Nanobody design against a GreA/GreB C-terminal domain-containing protein

A loop proline, flanked in the site by arginines and hydrophobic side chains, is the landmark on this target, a transcription elongation factor GreA/GreB C-terminal domain-containing protein from a Chloroflexota bacterium. The binder is a nanobody, numbered sequentially along its chain. Every structure and binding effect here is computed rather than measured.

Target sequence: MTTIVCDRDTVKVGSRVRVLFSDGEEEYTIVGVEDADAVSRRISMESPLAVALLGHGAGEQVKVRAPGGLRAVTILDIASIY

Starting nanobody: QVQLVESGGGLVQPGGSLRLSCAASGFIGSLGAVAWFRQAPGKEREGVSWLDLIFGETTYVDSVKDRFTISRHNANNTVYLQMNMLKPEDTAIYYCAAQNQNIDDYDESSFAYWGQGTQVTVSS

The two are predicted to dock like this:
Amino acid sequence: MTTIVCDRDTVKVGSRVRVLFSDGEEEYTIVGVEDADAVSRRISMESPLAVALLGHGAGEQVKVRAPGGLRAVTILDIASIY
Amino acid sequence: QVQLVESGGGLVQPGGSLRLSCAASGFIGSLGAVAWFRQAPGKEREGVSWLDLIFGETTYVDSVKDRFTISRHNANNTVYLQMNMLKPEDTAIYYCAAQNQNIDDYDESSFAYWGQGTQVTVSS
């Protein structure tokens, strides 16, 4: 058990979030608009994926609008840099 | 703040191949998707292929499936459209377009950045 501040149980801007899609795991860092770089997995806080993830915790499944329709995304892990 | 420049167009015989390039510069990190559109003479511009940069997914209009491949080379910020088994009906001006990450559909009107186009001619 770590003794760090226990505010890392929900996704926030600055979170590194490991997620499960139907075709595998990916890890994203949620960042401000000015810091976004989709190909390096730094997604804007305004992106549909980030909006769907924000405020949710590990073990939760959320739905995100994607080119092929709504996609289920399961949050596996959330890392805080606090 | 994003600039897109297409290249690789030209004249090719039916059955031939061509690779189009779309080089992006400026604030490219904010992009969420890149697509190719085309406009044939006398026709409306239509979507051809889409690459979602967040999910890595690719989509194609039915008429080009199994003939065209969209891809990205991360090191040079370039999106490619490999066009194989070209037909006279593929003759068009091909445009590269991009949208910001806050967009959740692929409609043409959702693409904010456009290149000037590159001509592809498939002569029978």

That proline, target P67, initially touches binder D52 and Y106. The nanobody's CDR1 meets the target loop around A38, CDR2 covers a hydrophobic patch that includes F21, Y28 and I43, and CDR3 reaches S44, E46 and R65. Each variant adds one mutation to the working design, the best so far.

1. G29A, in CDR1, comes out far behind in the prediction. The binder's glycine forms backbone hydrogen bonds with target D37 and A38, while the alanine variant has no reliable docked position. So close an approach probably leaves no room for even a methyl group.

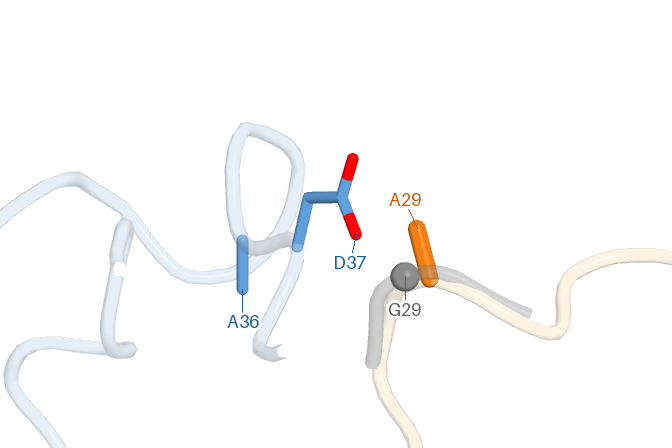
G29A near target A36 and D37, with the old side chain gray, the new one orange and target residues blue. Only one of the repeated predictions is pictured each time, with dashes for its possible hydrogen bonds; the text follows the consensus of the predictions, so the two can differ.

2. Computed binding drops sharply with I54P in CDR2. The isoleucine packs against target Y28, I43 and L49 and hydrogen-bonds to Y28 through its backbone. Proline gives no dependable complex, plausibly because its ring fits the patch poorly, restricts the loop and removes the backbone NH.

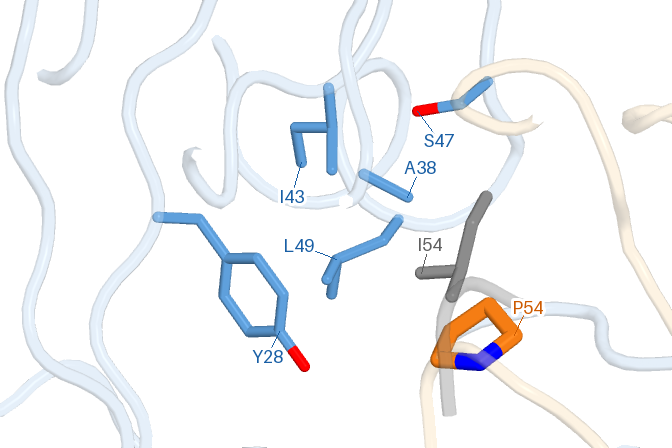
I54P with target Y28, I43 and L49.

3. D52Y, in CDR2, leaves computed binding about level and is not kept. Tyrosine retains the aspartate's contact with target P67 and adds A66. Binder W50 also reaches P67, and binder Y106 gains contact with target A66 and a hydrogen bond to the R65 backbone. The ring seems tolerated, but the added contacts bring no predicted benefit.

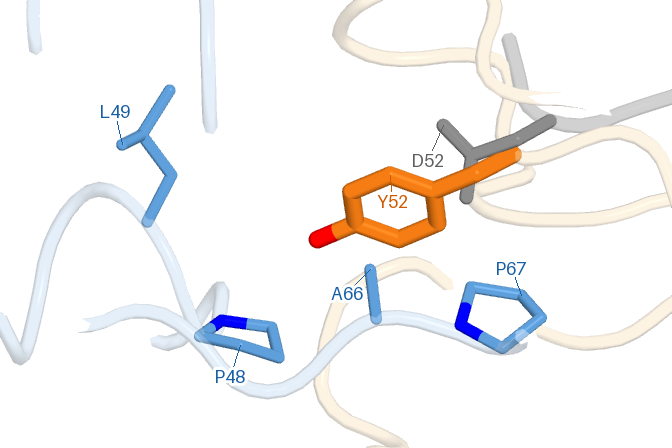
D52Y beside target A66 and P67.

4. With Q101E in CDR3, computed binding goes far down. The glutamine rests on target S44 and hydrogen-bonds to its backbone, whereas the glutamate variant cannot be placed with confidence. The shape barely changes, so a negative charge is probably unwelcome here, near target D37.

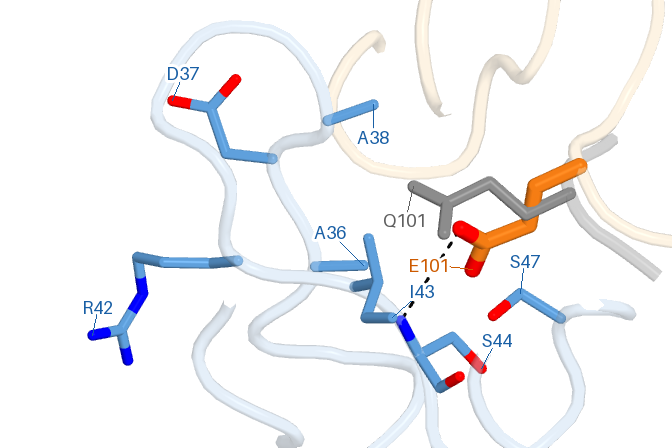
Q101E among target D37, I43 and S44.

5. Q101S also falls well behind in the prediction. No trustworthy complex emerges to replace the one in which glutamine meets target S44. Serine is polar, but likely too short to fill the same space.

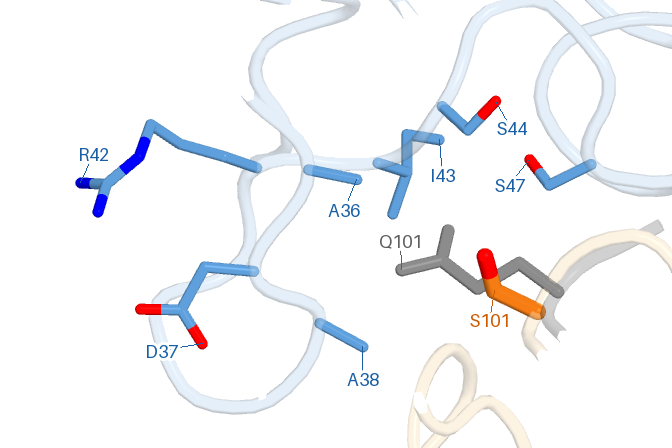
Q101S with target A38, I43 and S44.

6. Q101A sends computed binding steeply down. The glutamine's packing and hydrogen bond at target S44 give way to an uncertain placement. Together with serine, this suggests that the position needs a side chain with reach.

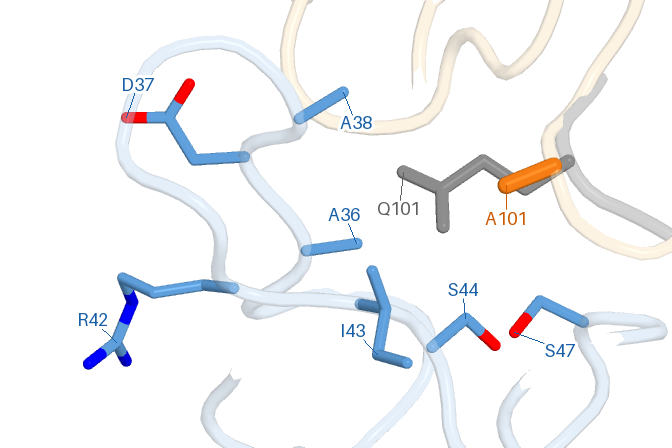
Q101A near target A38, S44 and S47.

7. The prediction puts G29F far behind. Glycine's backbone pairing with target D37 and A38 is replaced by no credible binding arrangement. If a methyl group crowds this spot, a phenyl ring would be expected to do so too.

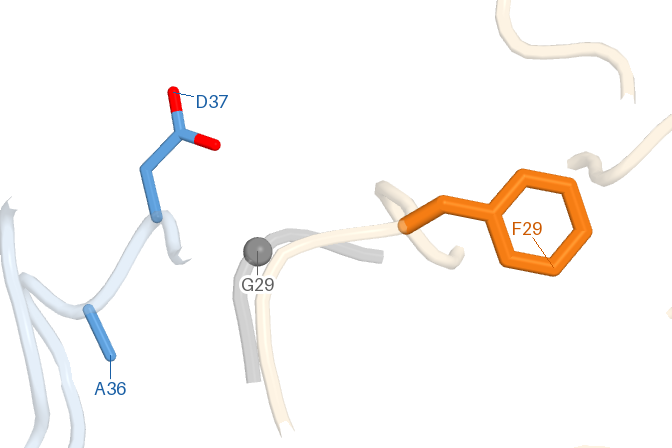
G29F laid onto the earlier design's pose, beside target A36 and D37.

8. L53E, in CDR2, lowers computed binding greatly. The leucine only grazes target A38 and R41, yet the glutamate variant finds no settled position. Such light contacts do not explain the loss, though leucine may help shape its own loop.

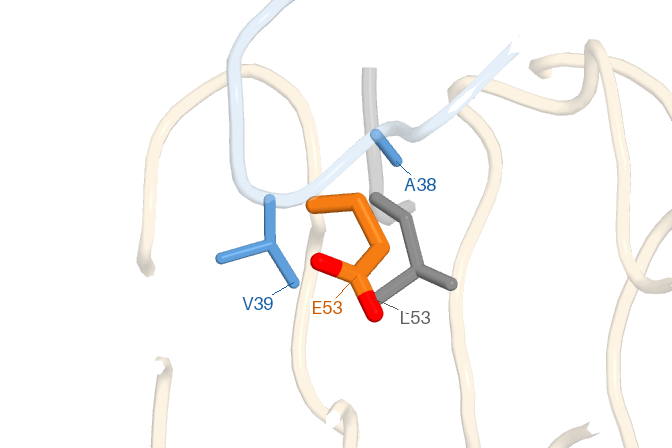
L53E next to target A38 and V39.

9. N102T, in CDR3, comes out ahead in the prediction and becomes the working design. Asparagine and threonine both pack against target E46, so the contacts offer no clear cause. The branched threonine might steady the loop.

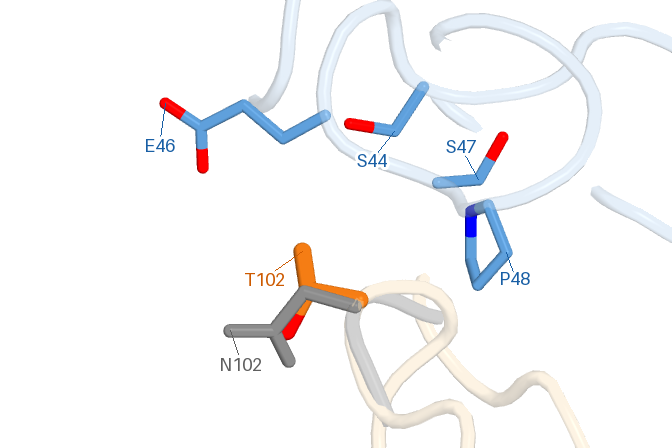
N102T with target S44, E46 and P48.

10. Computed binding goes down with D52A, and the aspartate stays. Alanine still touches target P67, binder W50 and T59 join it there, and binder E57 gains a hydrogen bond to the target G68 backbone. These gains do not account for the decline. Since tyrosine is tolerated, lost bulk is a likelier cause than lost charge.

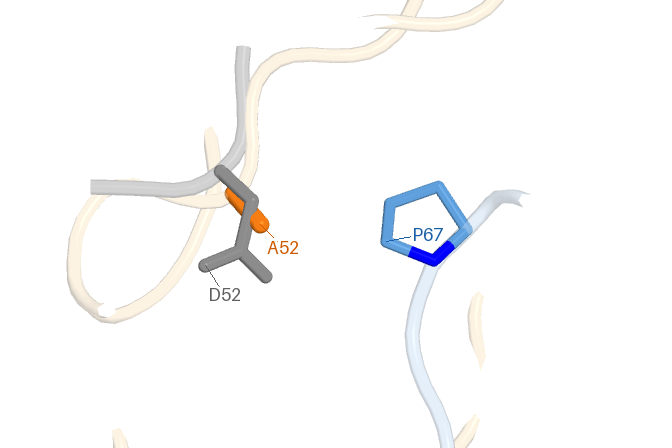
D52A beside target P67.

11. E57S, in CDR2, raises computed binding and joins N102T in the working design. The glutamate packs on target R71 and forms a salt bridge with it, while serine makes no lasting target contact. The contacts leave the gain unexplained, although an exposed salt bridge can be worth little once the cost of shedding water is paid.

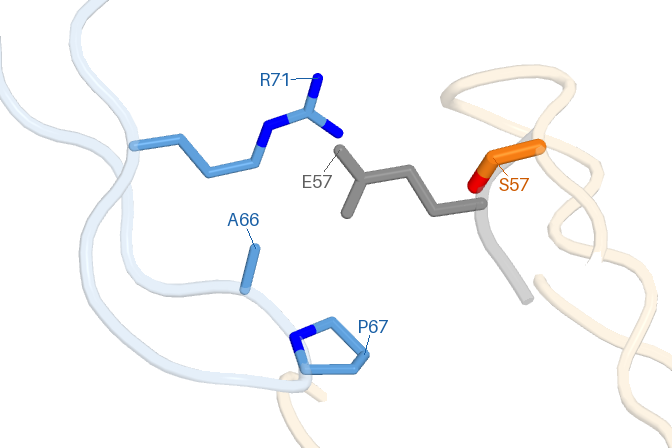
E57S near target A66, P67 and R71.

12. F55Y, in CDR2, ends up far behind in the prediction. In the working design the phenylalanine lies against target F21, A66 and R71, but with tyrosine the complex is poorly defined. The added hydroxyl probably meets a snug, largely nonpolar surface without a hydrogen-bond partner.

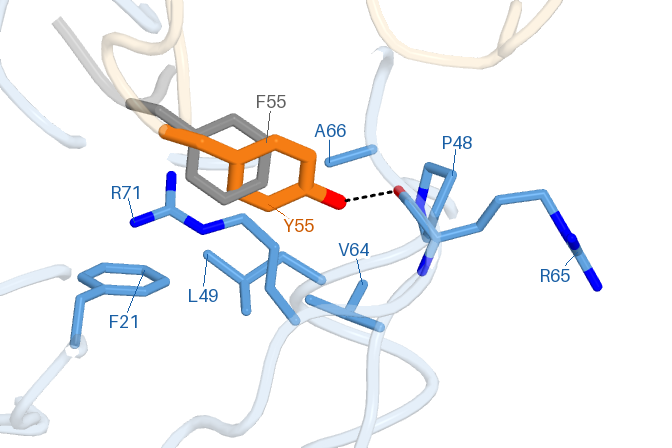
F55Y among target F21, V64, A66 and R71.

13. G29Y brings a large fall in computed binding. The glycine now hydrogen-bonds backbone to backbone with target A38, and tyrosine yields no convincing complex. As with alanine and phenylalanine, a side chain appears to obstruct this close approach.

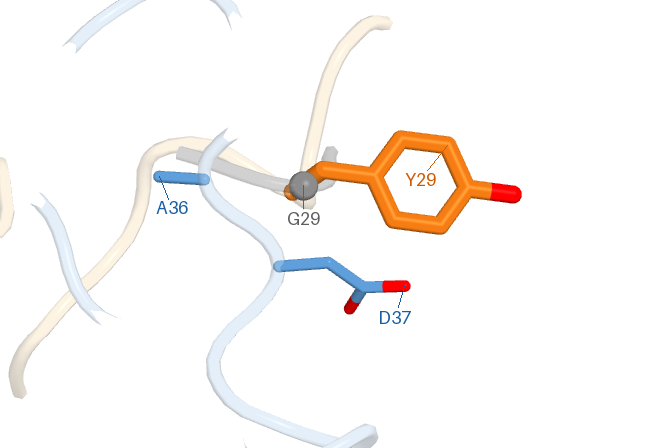
G29Y near target A36 and D37.

14. For D104L, in CDR3, computed binding goes down a long way. The aspartate packs on target R65 and forms a salt bridge with it. Leucine keeps the packing and adds target P48, but cannot pair with the charge. Unlike the salt bridge to target R71, this pairing seems worth having.

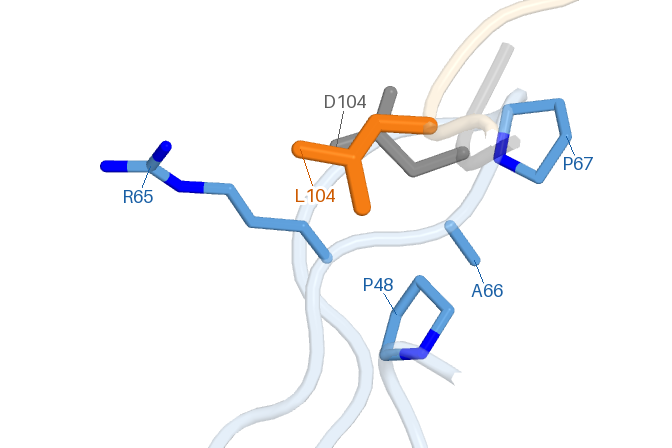
D104L with target P48 and R65.

15. I54Y trails badly in the prediction. The isoleucine now packs on target A38 and I43, with backbone hydrogen bonds to Y28 and R41, whereas the tyrosine variant has no reliable placement. Along with the proline result, this points to a close fit around isoleucine's shape.

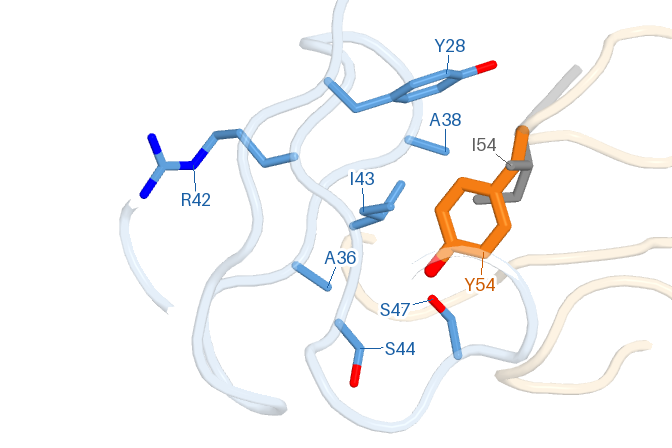
I54Y among target Y28, A38 and I43.

16. G56R, in CDR2, moves ahead in the prediction and is carried forward with N102T and E57S. Glycine has no stable target contact, while arginine packs against target R41 despite their like charges. Arginines can stack through their flat ends, and the nearby target E26 may offset the repulsion.

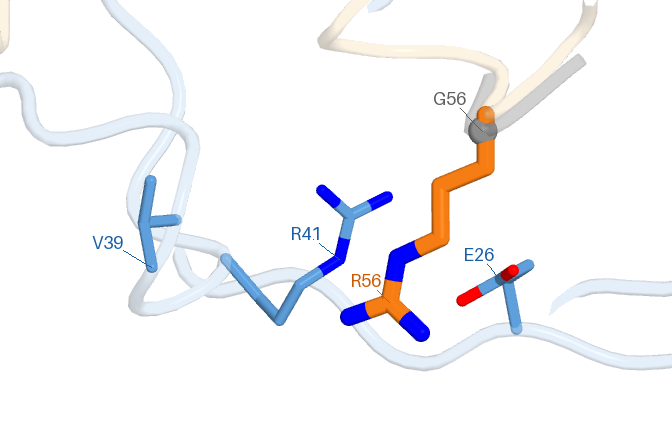
G56R with target E26, V39 and R41.

17. Computed binding goes down heavily with Q101I. Isoleucine trades the glutamine's hydrogen bond to the target S44 backbone for packing on A38, and binder G29 loses its backbone bond to that same alanine. Branching close to the main chain may push the neighboring CDR1 contact out of place.

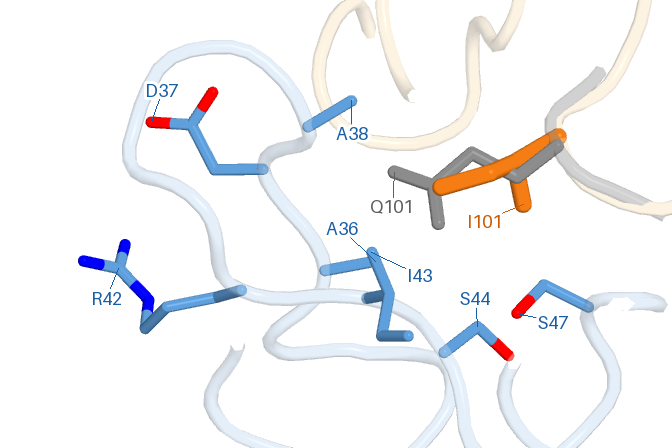
Q101I near target A38, I43 and S44.

18. Q101M comes out ahead in the prediction and is kept. Methionine also gives up the hydrogen bond to target S44, but packs against A36, A38, I43, S44 and S47, and binder G29 keeps its bond to A38. Taken together, the variants here suggest that a long, flexible, uncharged side chain matters more than the hydrogen bond.

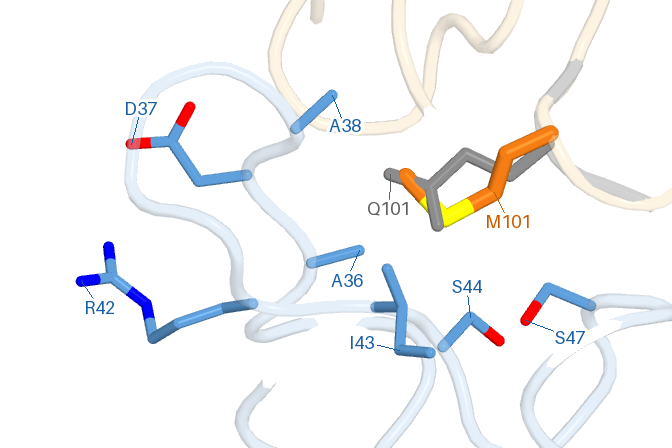
Q101M among target A36, A38, I43, S44 and S47.

The best design overall combines G56R, E57S, Q101M and N102T. It comes out far ahead of the start in the prediction, with a confidently modelled interface.

Final nanobody: QVQLVESGGGLVQPGGSLRLSCAASGFIGSLGAVAWFRQAPGKEREGVSWLDLIFRSTTYVDSVKDRFTISRHNANNTVYLQMNMLKPEDTAIYYCAAQNMTIDDYDESSFAYWGQGTQVTVSS

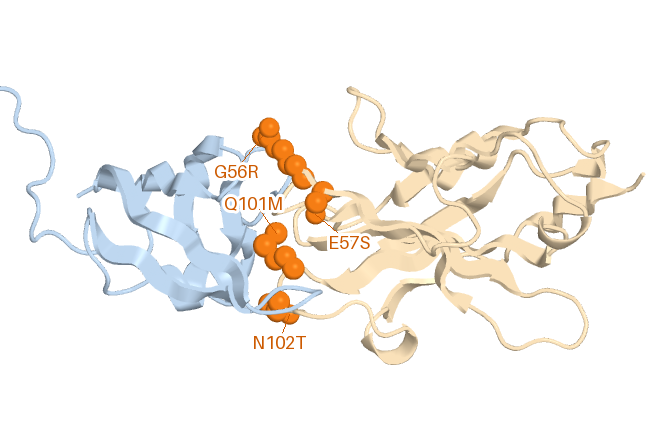
The final complex, target pale blue and binder pale orange, with side chains that differ from the start as orange spheres.

Against this target, the predictions favor a close fit at a few binder positions. G29 lets the backbone pair with target A38. I54 packs on target Y28 and I43 while hydrogen-bonding through its backbone, supported by L53, whose backbone bonds to target R41 in the final model. F55 supplies a plain aromatic ring for target F21, V64, A66 and R71. Position 101 does best with methionine, long and unbranched, lying between target A38 and S44.

Around that core, the predictions favor R56, which in the final model packs on target R41 and forms a salt bridge with E26, along with a small serine at 57 and threonine at 102 against target E46. Aspartate is preferred to leucine at 104, beside target R65, although the final model shows only packing there. Near target P67, binder Y106 remains in contact, and position 52 accepts aspartate or tyrosine.

The predictions argue against a side chain at 29, alanine at 52, glutamate at 53, proline or tyrosine at 54, a ring hydroxyl at 55, and short, acidic or beta-branched residues at 101. Added contacts alone are a poor guide to computed binding on this surface.